The target is the sulfurtransferase complex subunit TusC from Moraxellaceae: MVKSILVIFSQGAGTGQTLLEALSATMVLATFGLNVKVCLLNEAISLLQAPIRSSTPDYQQPFKSAYAMLESFEFYDLLPIWVCQNQQAQLQHFSSSIEHELVDLDPALLSQFDQVLYW

The starting binder is a nanobody, numbered sequentially along its chain: EVQLVESGGGLVQPGGSLRLSCAASGRTSSILAYGWFRQAPGKGRELVASIFLRLRIIYYPDSVEGRFTISRDNAKRMVYLQMNSLRAEDTAVYYCAAVRYDGDEGLLFYWGQGTQVTVSS

The two are predicted to dock like this:
Amino acid sequence: MVKSILVIFSQGAGTGQTLLEALSATMVLATFGLNVKVCLLNEAISLLQAPIRSSTPDYQQPFKSAYAMLESFEFYDLLPIWVCQNQQAQLQHFSSSIEHELVDLDPALLSQFDQVLYW
Amino acid sequence: EVQLVESGGGLVQPGGSLRLSCAASGRTSSILAYGWFRQAPGKGRELVASIFLRLRIIYYPDSVEGRFTISRDNAKRMVYLQMNSLRAEDTAVYYCAAVRYDGDEGLLFYWGQGTQVTVSS
């Protein structure tokens, strides 16, 4: 019986509908009874970067939609989002309102979950 | 738009069994998960089973695990809840729910009308 799930995203905000579907599926898991923790690895930490409003109003890109979904995570008890400690330096250059926490993603931590989903 | 219609509720004795059905129509191909919820008088709605279609995960809370089974027939667009070893505390209105994601509005929940299950001797 699966009761707790670690969901790992490793790809950035590219134009993939697959990413938006995975983020929505993550919110559904939390809503329908599972204990869910989210971790961003590698290029996926770029999802924490707030979209920059340029001189062109209403500029919209796929990563902006992903950021809006991450902002919604507070309503689904999915925060803080985990980020690996070895990527701390990359995060210092981001402008983000999304709560996140640095962790050491080692085998002991992974073993605390009934299932690990890698997207 | 998704429409859900439940059936199969009724009166059953303790220890008995009942099978609930949920017929789904409309934009069912975009559904991410189905769930069964129940609401006893004076209580809030409580999840009793969920099925996550893309992930092939099924979840039950401890109160019904081992007694209730959720299943789905894709061809008939049906979701079922098999309830065995029923107890008085299982008495409630049972609701089928479905959820999909909309980028502008977030999670969109759809509910059936509910079907009454009464467990009484």

The site spans a helical face of TusC around Ser24 and Val28, an adjoining loop bearing Phe32, and nearby strands. Every structure and binding verdict here comes from computation, not experiment. All mutations are in the binder, and each mutant is compared with the parent sequence, the best design so far.

Problem: What happens on changing tyrosine 101 to tryptophan and leucine 107 to phenylalanine?

Solution: The mutant is predicted to bind worse. In the parent sequence, these CDR3 residues cover target Ser24, Met27, Val28, Met69 and Tyr76. Enlarging both may crowd that patch, but the mutant cannot be placed reliably.

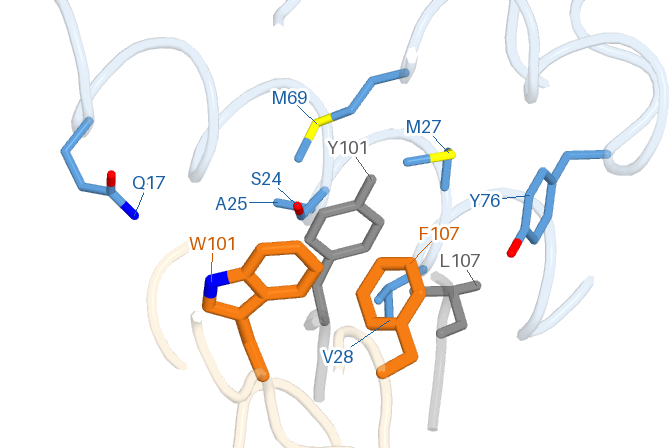
Tyrosine 101 to tryptophan and leucine 107 to phenylalanine near target Met27 and Tyr76, with old side chains gray, new ones orange and target residues blue. These views use one predicted model apiece and draw its polar contacts as dashes; the text follows the consensus of the predictions, so the two can differ.

Problem: What about leucine 53 to phenylalanine, leucine 107 to threonine and phenylalanine 109 to tyrosine?

Solution: Predicted to bind better, this becomes the parent sequence. Thr107 trades hydrophobic packing for a hydrogen bond to target Ser24, and Tyr109 keeps target Thr31 but leaves Phe32. Position 53 makes no lasting contact either way. No single mutation can be credited.

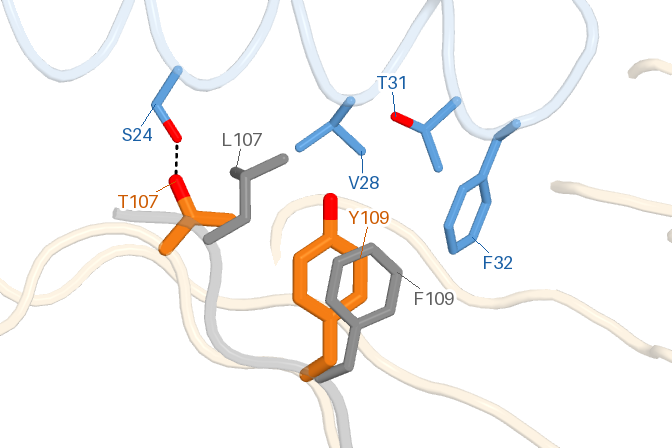
Leucine 107 to threonine and phenylalanine 109 to tyrosine near target Ser24 and Thr31, with the old binder overlaid on the new pose.

Problem: How does phenylalanine 52 to tyrosine fare?

Solution: It is predicted to bind far worse, with no dependable pose. This CDR2 ring rests on target Val28, Leu29, Phe32 and Leu34, a greasy patch that probably accommodates a hydroxyl poorly.

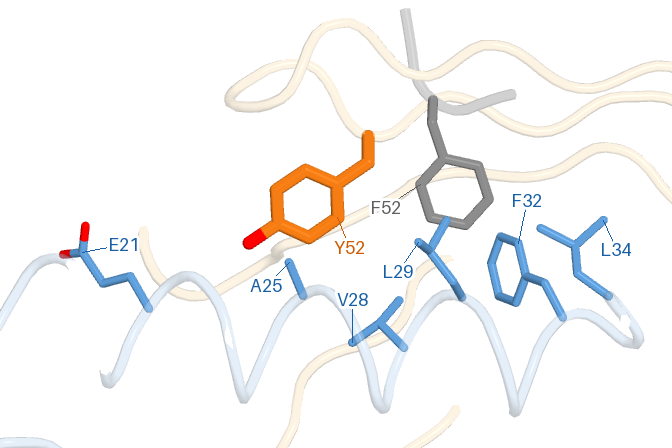
Phenylalanine 52 to tyrosine beside target Val28, Leu29 and Phe32.

Problem: What follows from serine 50 to phenylalanine with tyrosine 101 to asparagine?

Solution: The pair is predicted to bind worse, and its placement is uncertain. Phenylalanine lacks the hydroxyl with which Ser50 bonds to the backbone of target Phe32. Asparagine offers less surface than the ring covering target Leu20, Glu21 and Ser24.

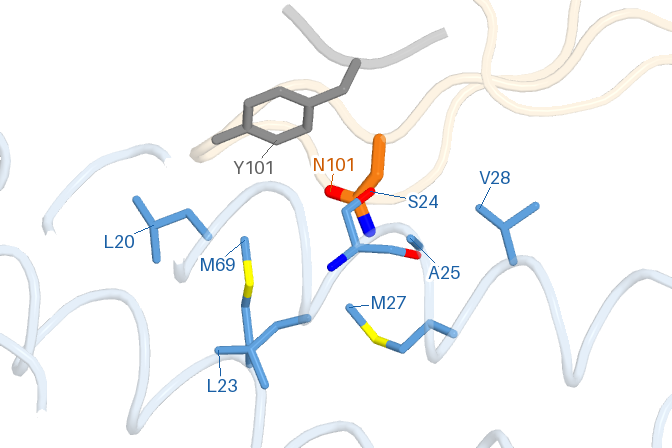
Tyrosine 101 to asparagine near target Leu20 and Ser24, overlaid on the earlier pose.

Problem: What does leucine 32 to aspartate do?

Solution: This mutant is predicted to bind better and is carried forward. In CDR1, leucine only grazes target Ser24, Ala25 and Val28. Aspartate packs against all three and hydrogen-bonds to Ser24 and the Ala25 backbone, suggesting that this spot rewards a small polar group. The pose shifts, and binder Arg54 gains a salt bridge to target Glu21.

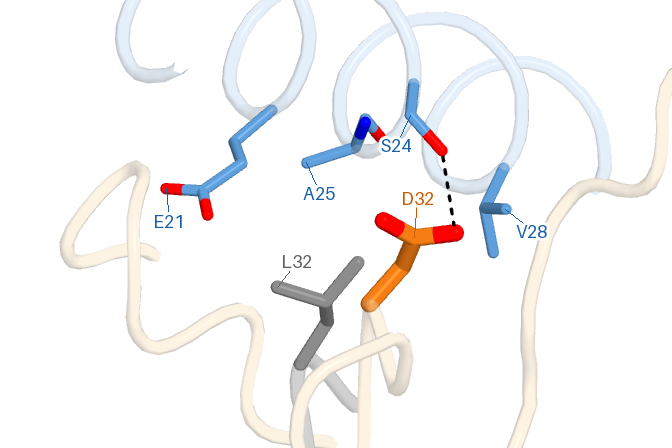
Leucine 32 to aspartate beside target Ser24, Ala25 and Val28.

Problem: What comes of isoleucine 57 to leucine plus tyrosine 101 to lysine?

Solution: The mutant is predicted to bind far worse and has no trustworthy placement. Ile57 sits against target Ile5, Leu29 and Leu117, while Tyr101 covers target Met27, Met69 and Tyr76 and bonds to Ser72. Altered branching or a charge on hydrophobic surface could be responsible.

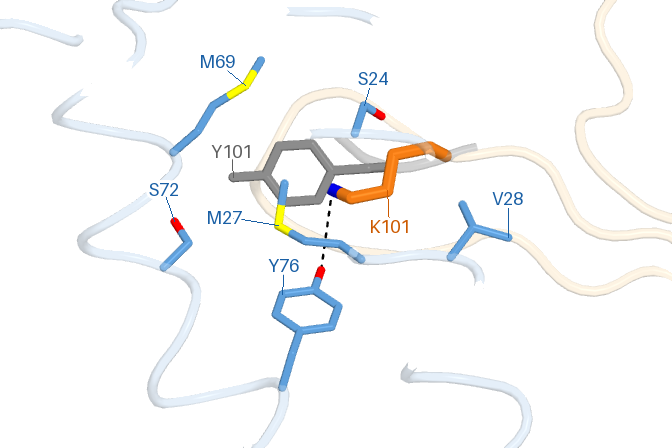
Tyrosine 101 to lysine near target Met69, Ser72 and Tyr76.

Problem: How about arginine 54 to leucine and leucine 55 to glycine?

Solution: Together they are predicted to bind worse. Both CDR2 backbones bond to target Glu21, but the salt bridge disappears, as does Leu55's packing on target Ala25, Leu29 and Trp119. The pose moves, and binder Asp32 loses its hydrogen bonds.

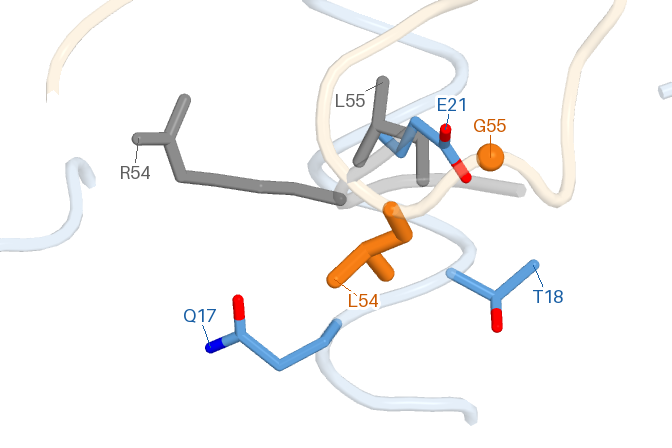
Arginine 54 to leucine and leucine 55 to glycine near target Gln17 and Glu21, with the old binder overlaid on the new pose.

Problem: What is the effect of phenylalanine 52 to valine with leucine 55 to tyrosine?

Solution: This combination is predicted to bind worse. Tyr55 adds hydrogen bonds to target Thr26 and the Ala22 backbone, but the smaller Val52 loses target Val28, and binder Asp32 loses its bond to target Ala25. The losses apparently outweigh the gains.

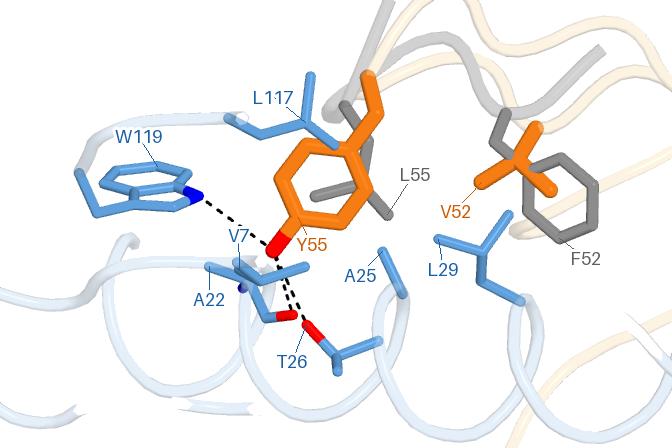
Phenylalanine 52 to valine and leucine 55 to tyrosine near target Thr26 and Leu29.

Problem: And phenylalanine 52 to proline?

Solution: The mutant is predicted to bind far worse, and no clear pose emerges. Proline probably cannot replace the ring's coverage of target Val28, Leu29 and Phe32, and it may distort the backbone.

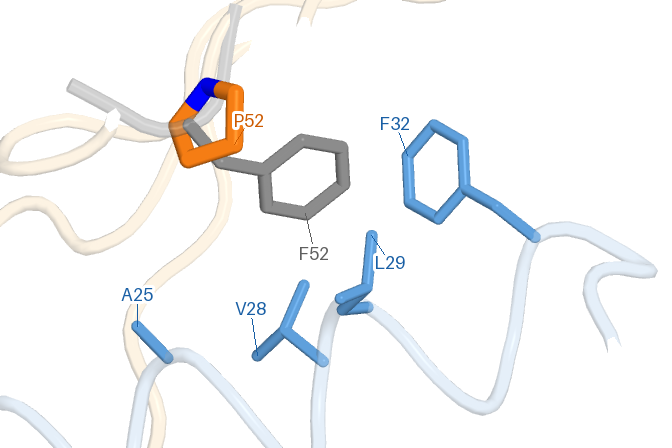
Phenylalanine 52 to proline near target Val28 and Phe32, overlaid on the earlier pose.

Problem: What happens with tyrosine 101 to isoleucine and glycine 106 to methionine?

Solution: This pair is predicted to bind far worse, its position unresolved. Isoleucine lacks the flat ring that lies on target Met27, Met69 and Tyr76. Methionine adds bulk where glycine just brushes target Tyr76. Either could matter.

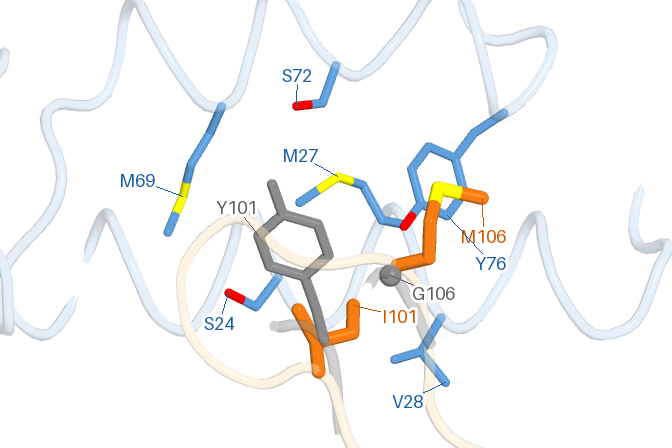
Tyrosine 101 to isoleucine and glycine 106 to methionine near target Met69 and Tyr76.

Problem: How do aspartate 32 to histidine and arginine 54 to lysine fare?

Solution: They are predicted to bind far worse. Lys54 preserves the salt bridge to target Glu21, whereas His32 keeps its packing but loses the hydrogen bonds to target Ser24 and Ala25. Binder Ile57 also leaves target Ile5 and Leu29. Histidine seems the likelier cause, though it is not tested alone.

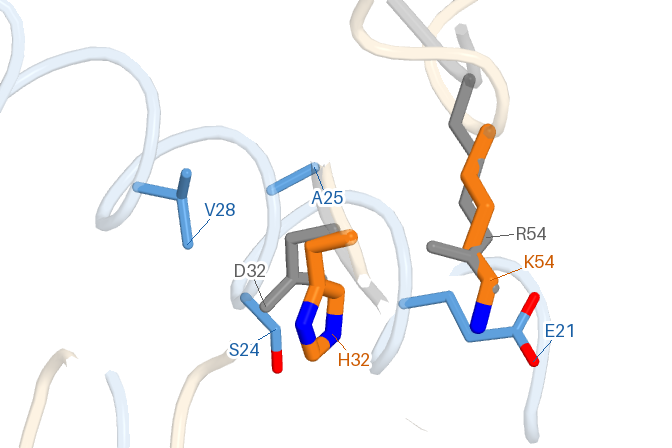
Aspartate 32 to histidine and arginine 54 to lysine near target Glu21 and Ser24.

Problem: What about phenylalanine 52 to tryptophan, leucine 55 to threonine and isoleucine 57 to serine?

Solution: The trio is predicted to bind far worse and cannot be positioned reliably. All three original residues touch target Leu29. Enlarging one while making two smaller and polar plausibly spoils this hydrophobic cluster.

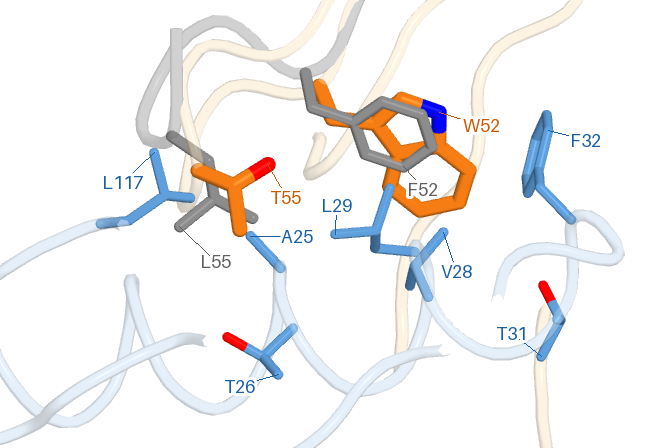
Phenylalanine 52 to tryptophan and leucine 55 to threonine near target Leu29, overlaid on the earlier pose.

Problem: What results from aspartate 32 to tyrosine with phenylalanine 52 to isoleucine?

Solution: The mutant is predicted to bind far worse, with no convincing pose. It gives up both the carboxylate bonded to target Ser24 and the ring on target Val28, Leu29 and Phe32, so the blame cannot be divided.

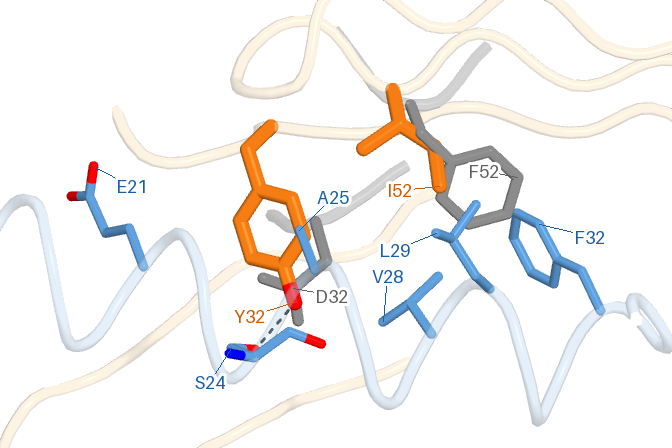
Aspartate 32 to tyrosine and phenylalanine 52 to isoleucine near target Ser24 and Val28.

Problem: What if the mutations are serine 50 to aspartate and phenylalanine 52 to tyrosine?

Solution: This mutant is predicted to bind far worse, and its placement is doubtful. Both original residues touch target Phe32, where a charge may be unwelcome, but Tyr52 alone already gives a similar outcome.

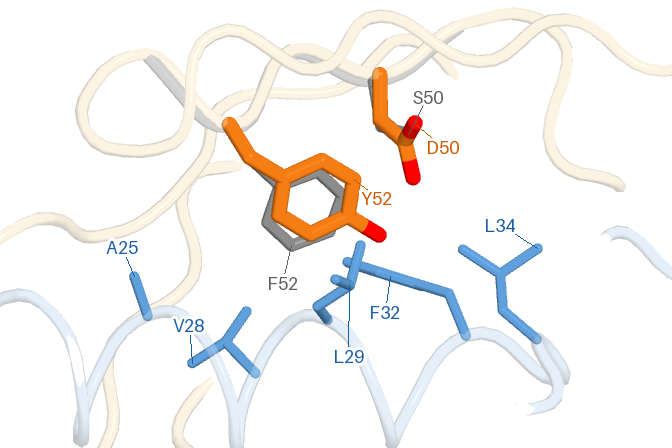
Serine 50 to aspartate and phenylalanine 52 to tyrosine near target Phe32 and Leu34.

Problem: What do leucine 55 to methionine and aspartate 104 to glutamine do?

Solution: The result is predicted to bind worse. Met55 exchanges target Leu29 for Val7 and Leu117, while position 104 in CDR3 has no persistent partner before or after. The contacts do not clearly explain the decline.

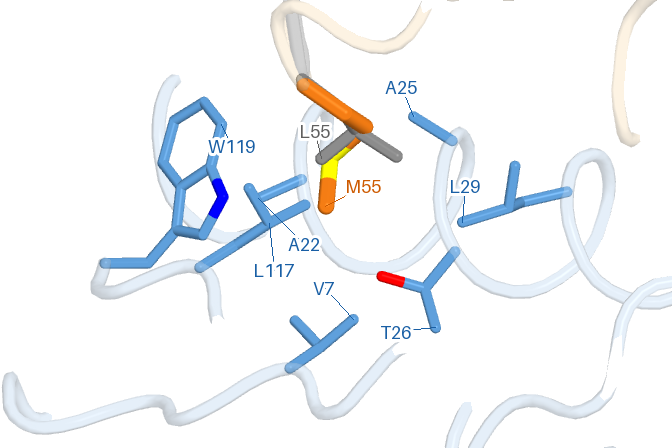
Leucine 55 to methionine near target Val7, Leu29 and Leu117.

Problem: How does tyrosine 59 to proline with tyrosine 101 to tryptophan turn out?

Solution: The mutant is predicted to bind better and becomes the parent sequence. Position 59 moves from target Leu34 to Lys3 and Gln115. Trp101 keeps tyrosine's packing but hydrogen-bonds to target Tyr76 instead of Ser72. As the pose shifts, binder Phe52 reaches target Trp119 and binder Phe53 meets target Glu21, which Arg54 releases. Trp101 also appears in an earlier losing mutant, so its value probably depends on context.

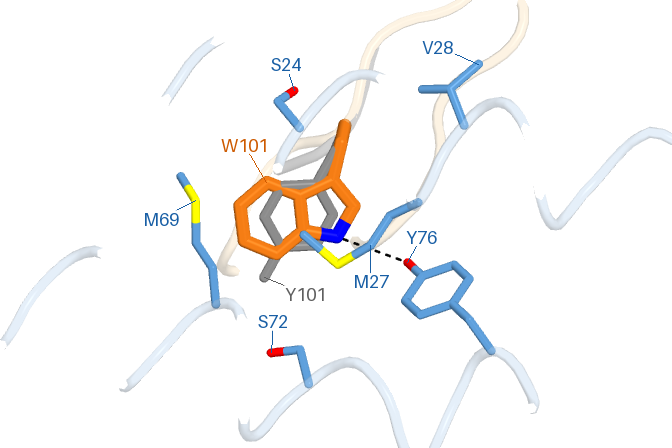
Tyrosine 101 to tryptophan beside target Met27, Met69 and Tyr76.

Problem: What follows from leucine 55 to glycine and arginine 56 to aspartate?

Solution: This pair is predicted to bind better and is kept. Leu55 no longer has a steady contact, so glycine probably costs less than before. Asp56 gives up arginine's bond to the backbone of target Tyr118, but bonds to Trp119 and packs against Leu117. Binder Asp104 gains a salt bridge to target Lys64.

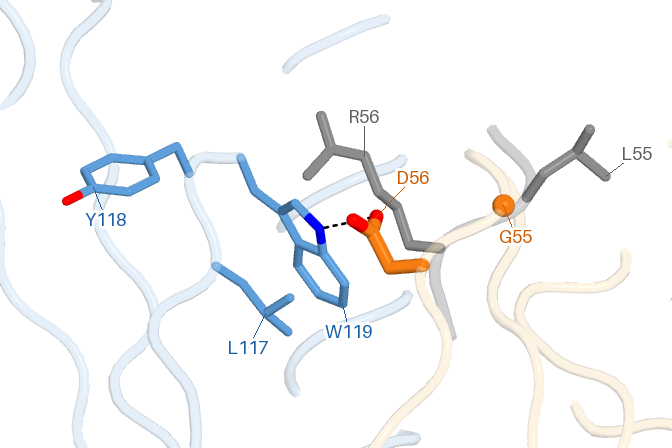
Leucine 55 to glycine and arginine 56 to aspartate near target Leu117 and Trp119.

Problem: What about phenylalanine 53 to tyrosine with arginine 100 to alanine?

Solution: The mutant is predicted to bind about as well, and the parent sequence stays. Tyr53 gains a hydrogen bond to the backbone of target Ala22 but loses Trp119, perhaps an even trade. Position 100 only skims target Val28 either way.

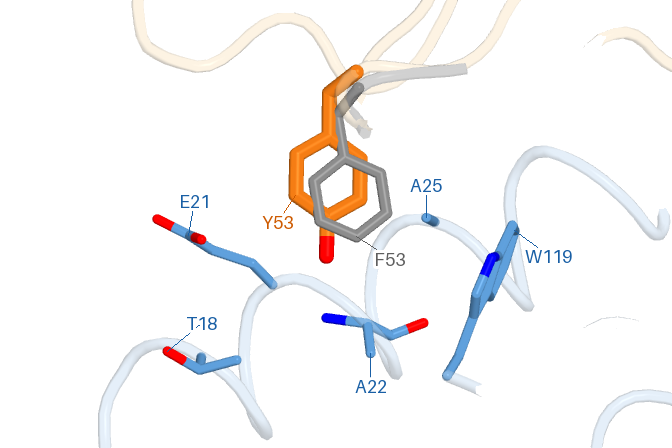
Phenylalanine 53 to tyrosine near target Ala22 and Trp119.

Problem: What comes of aspartate 56 to lysine, proline 59 to tyrosine and threonine 107 to serine?

Solution: They are predicted to bind far worse, leaving the pose uncertain. Lysine reverses the charge beside target Trp119, tyrosine adds bulk by target Lys3 and Gln115, and serine trims a side chain touching target Val28 and Thr31. Any could contribute.

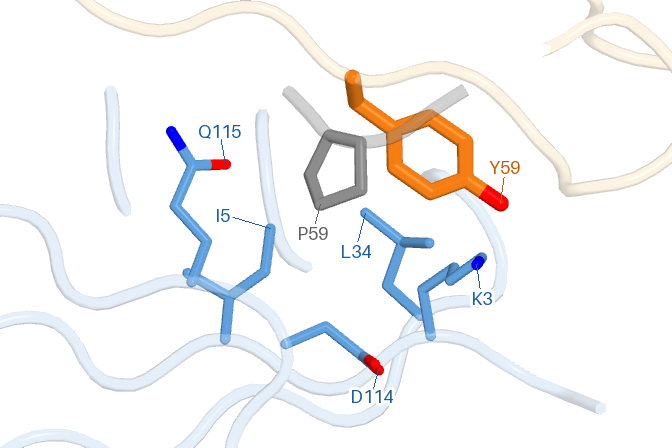
Proline 59 to tyrosine near target Lys3 and Gln115, overlaid on the earlier pose.

The best design is the parent sequence carrying Gly55 and Asp56, predicted to bind far better than the start through a confidently modelled interface: EVQLVESGGGLVQPGGSLRLSCAASGRTSSIDAYGWFRQAPGKGRELVASIFFRGDIIPYPDSVEGRFTISRDNAKRMVYLQMNSLRAEDTAVYYCAAVRWDGDEGTLYYWGQGTQVTVSS

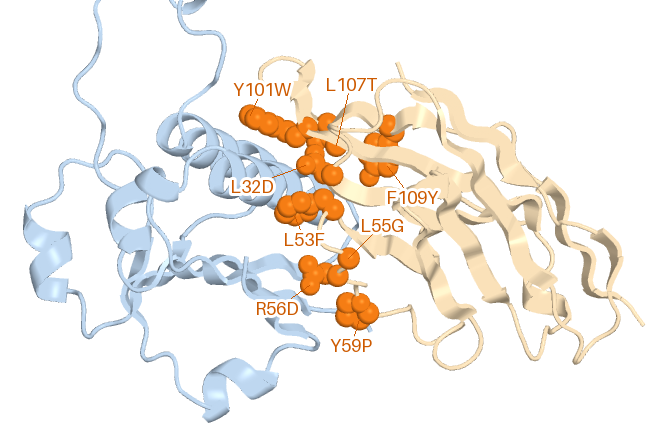
The final complex, with the target pale blue, the binder pale orange and side chains that differ from the start as orange spheres.

The predictions favor phenylalanine at binder position 52, covering the target's hydrophobic Val28, Leu29 and Phe32, and aspartate at 32, hydrogen-bonded to target Ser24. They favor a large aromatic at 101 against target Met27, Met69 and Tyr76, with either phenylalanine or tyrosine at 53 beside target Ala25.

Other favored residues arrive only in combinations: Gly55 and Asp56 by the target's Leu117 and Trp119, Pro59 by target Gln115, and Thr107 and Tyr109 at target Thr31. Binder Asp62, Glu65 and Asp104 supply acidic partners for target Lys3 and Lys64.

The predictions argue against replacing Phe52, even with tyrosine. Bulky rings at 32, non-aromatic residues at 101 and substitutions at 50 or 57 also look unfavorable, though each is tested only alongside other mutations.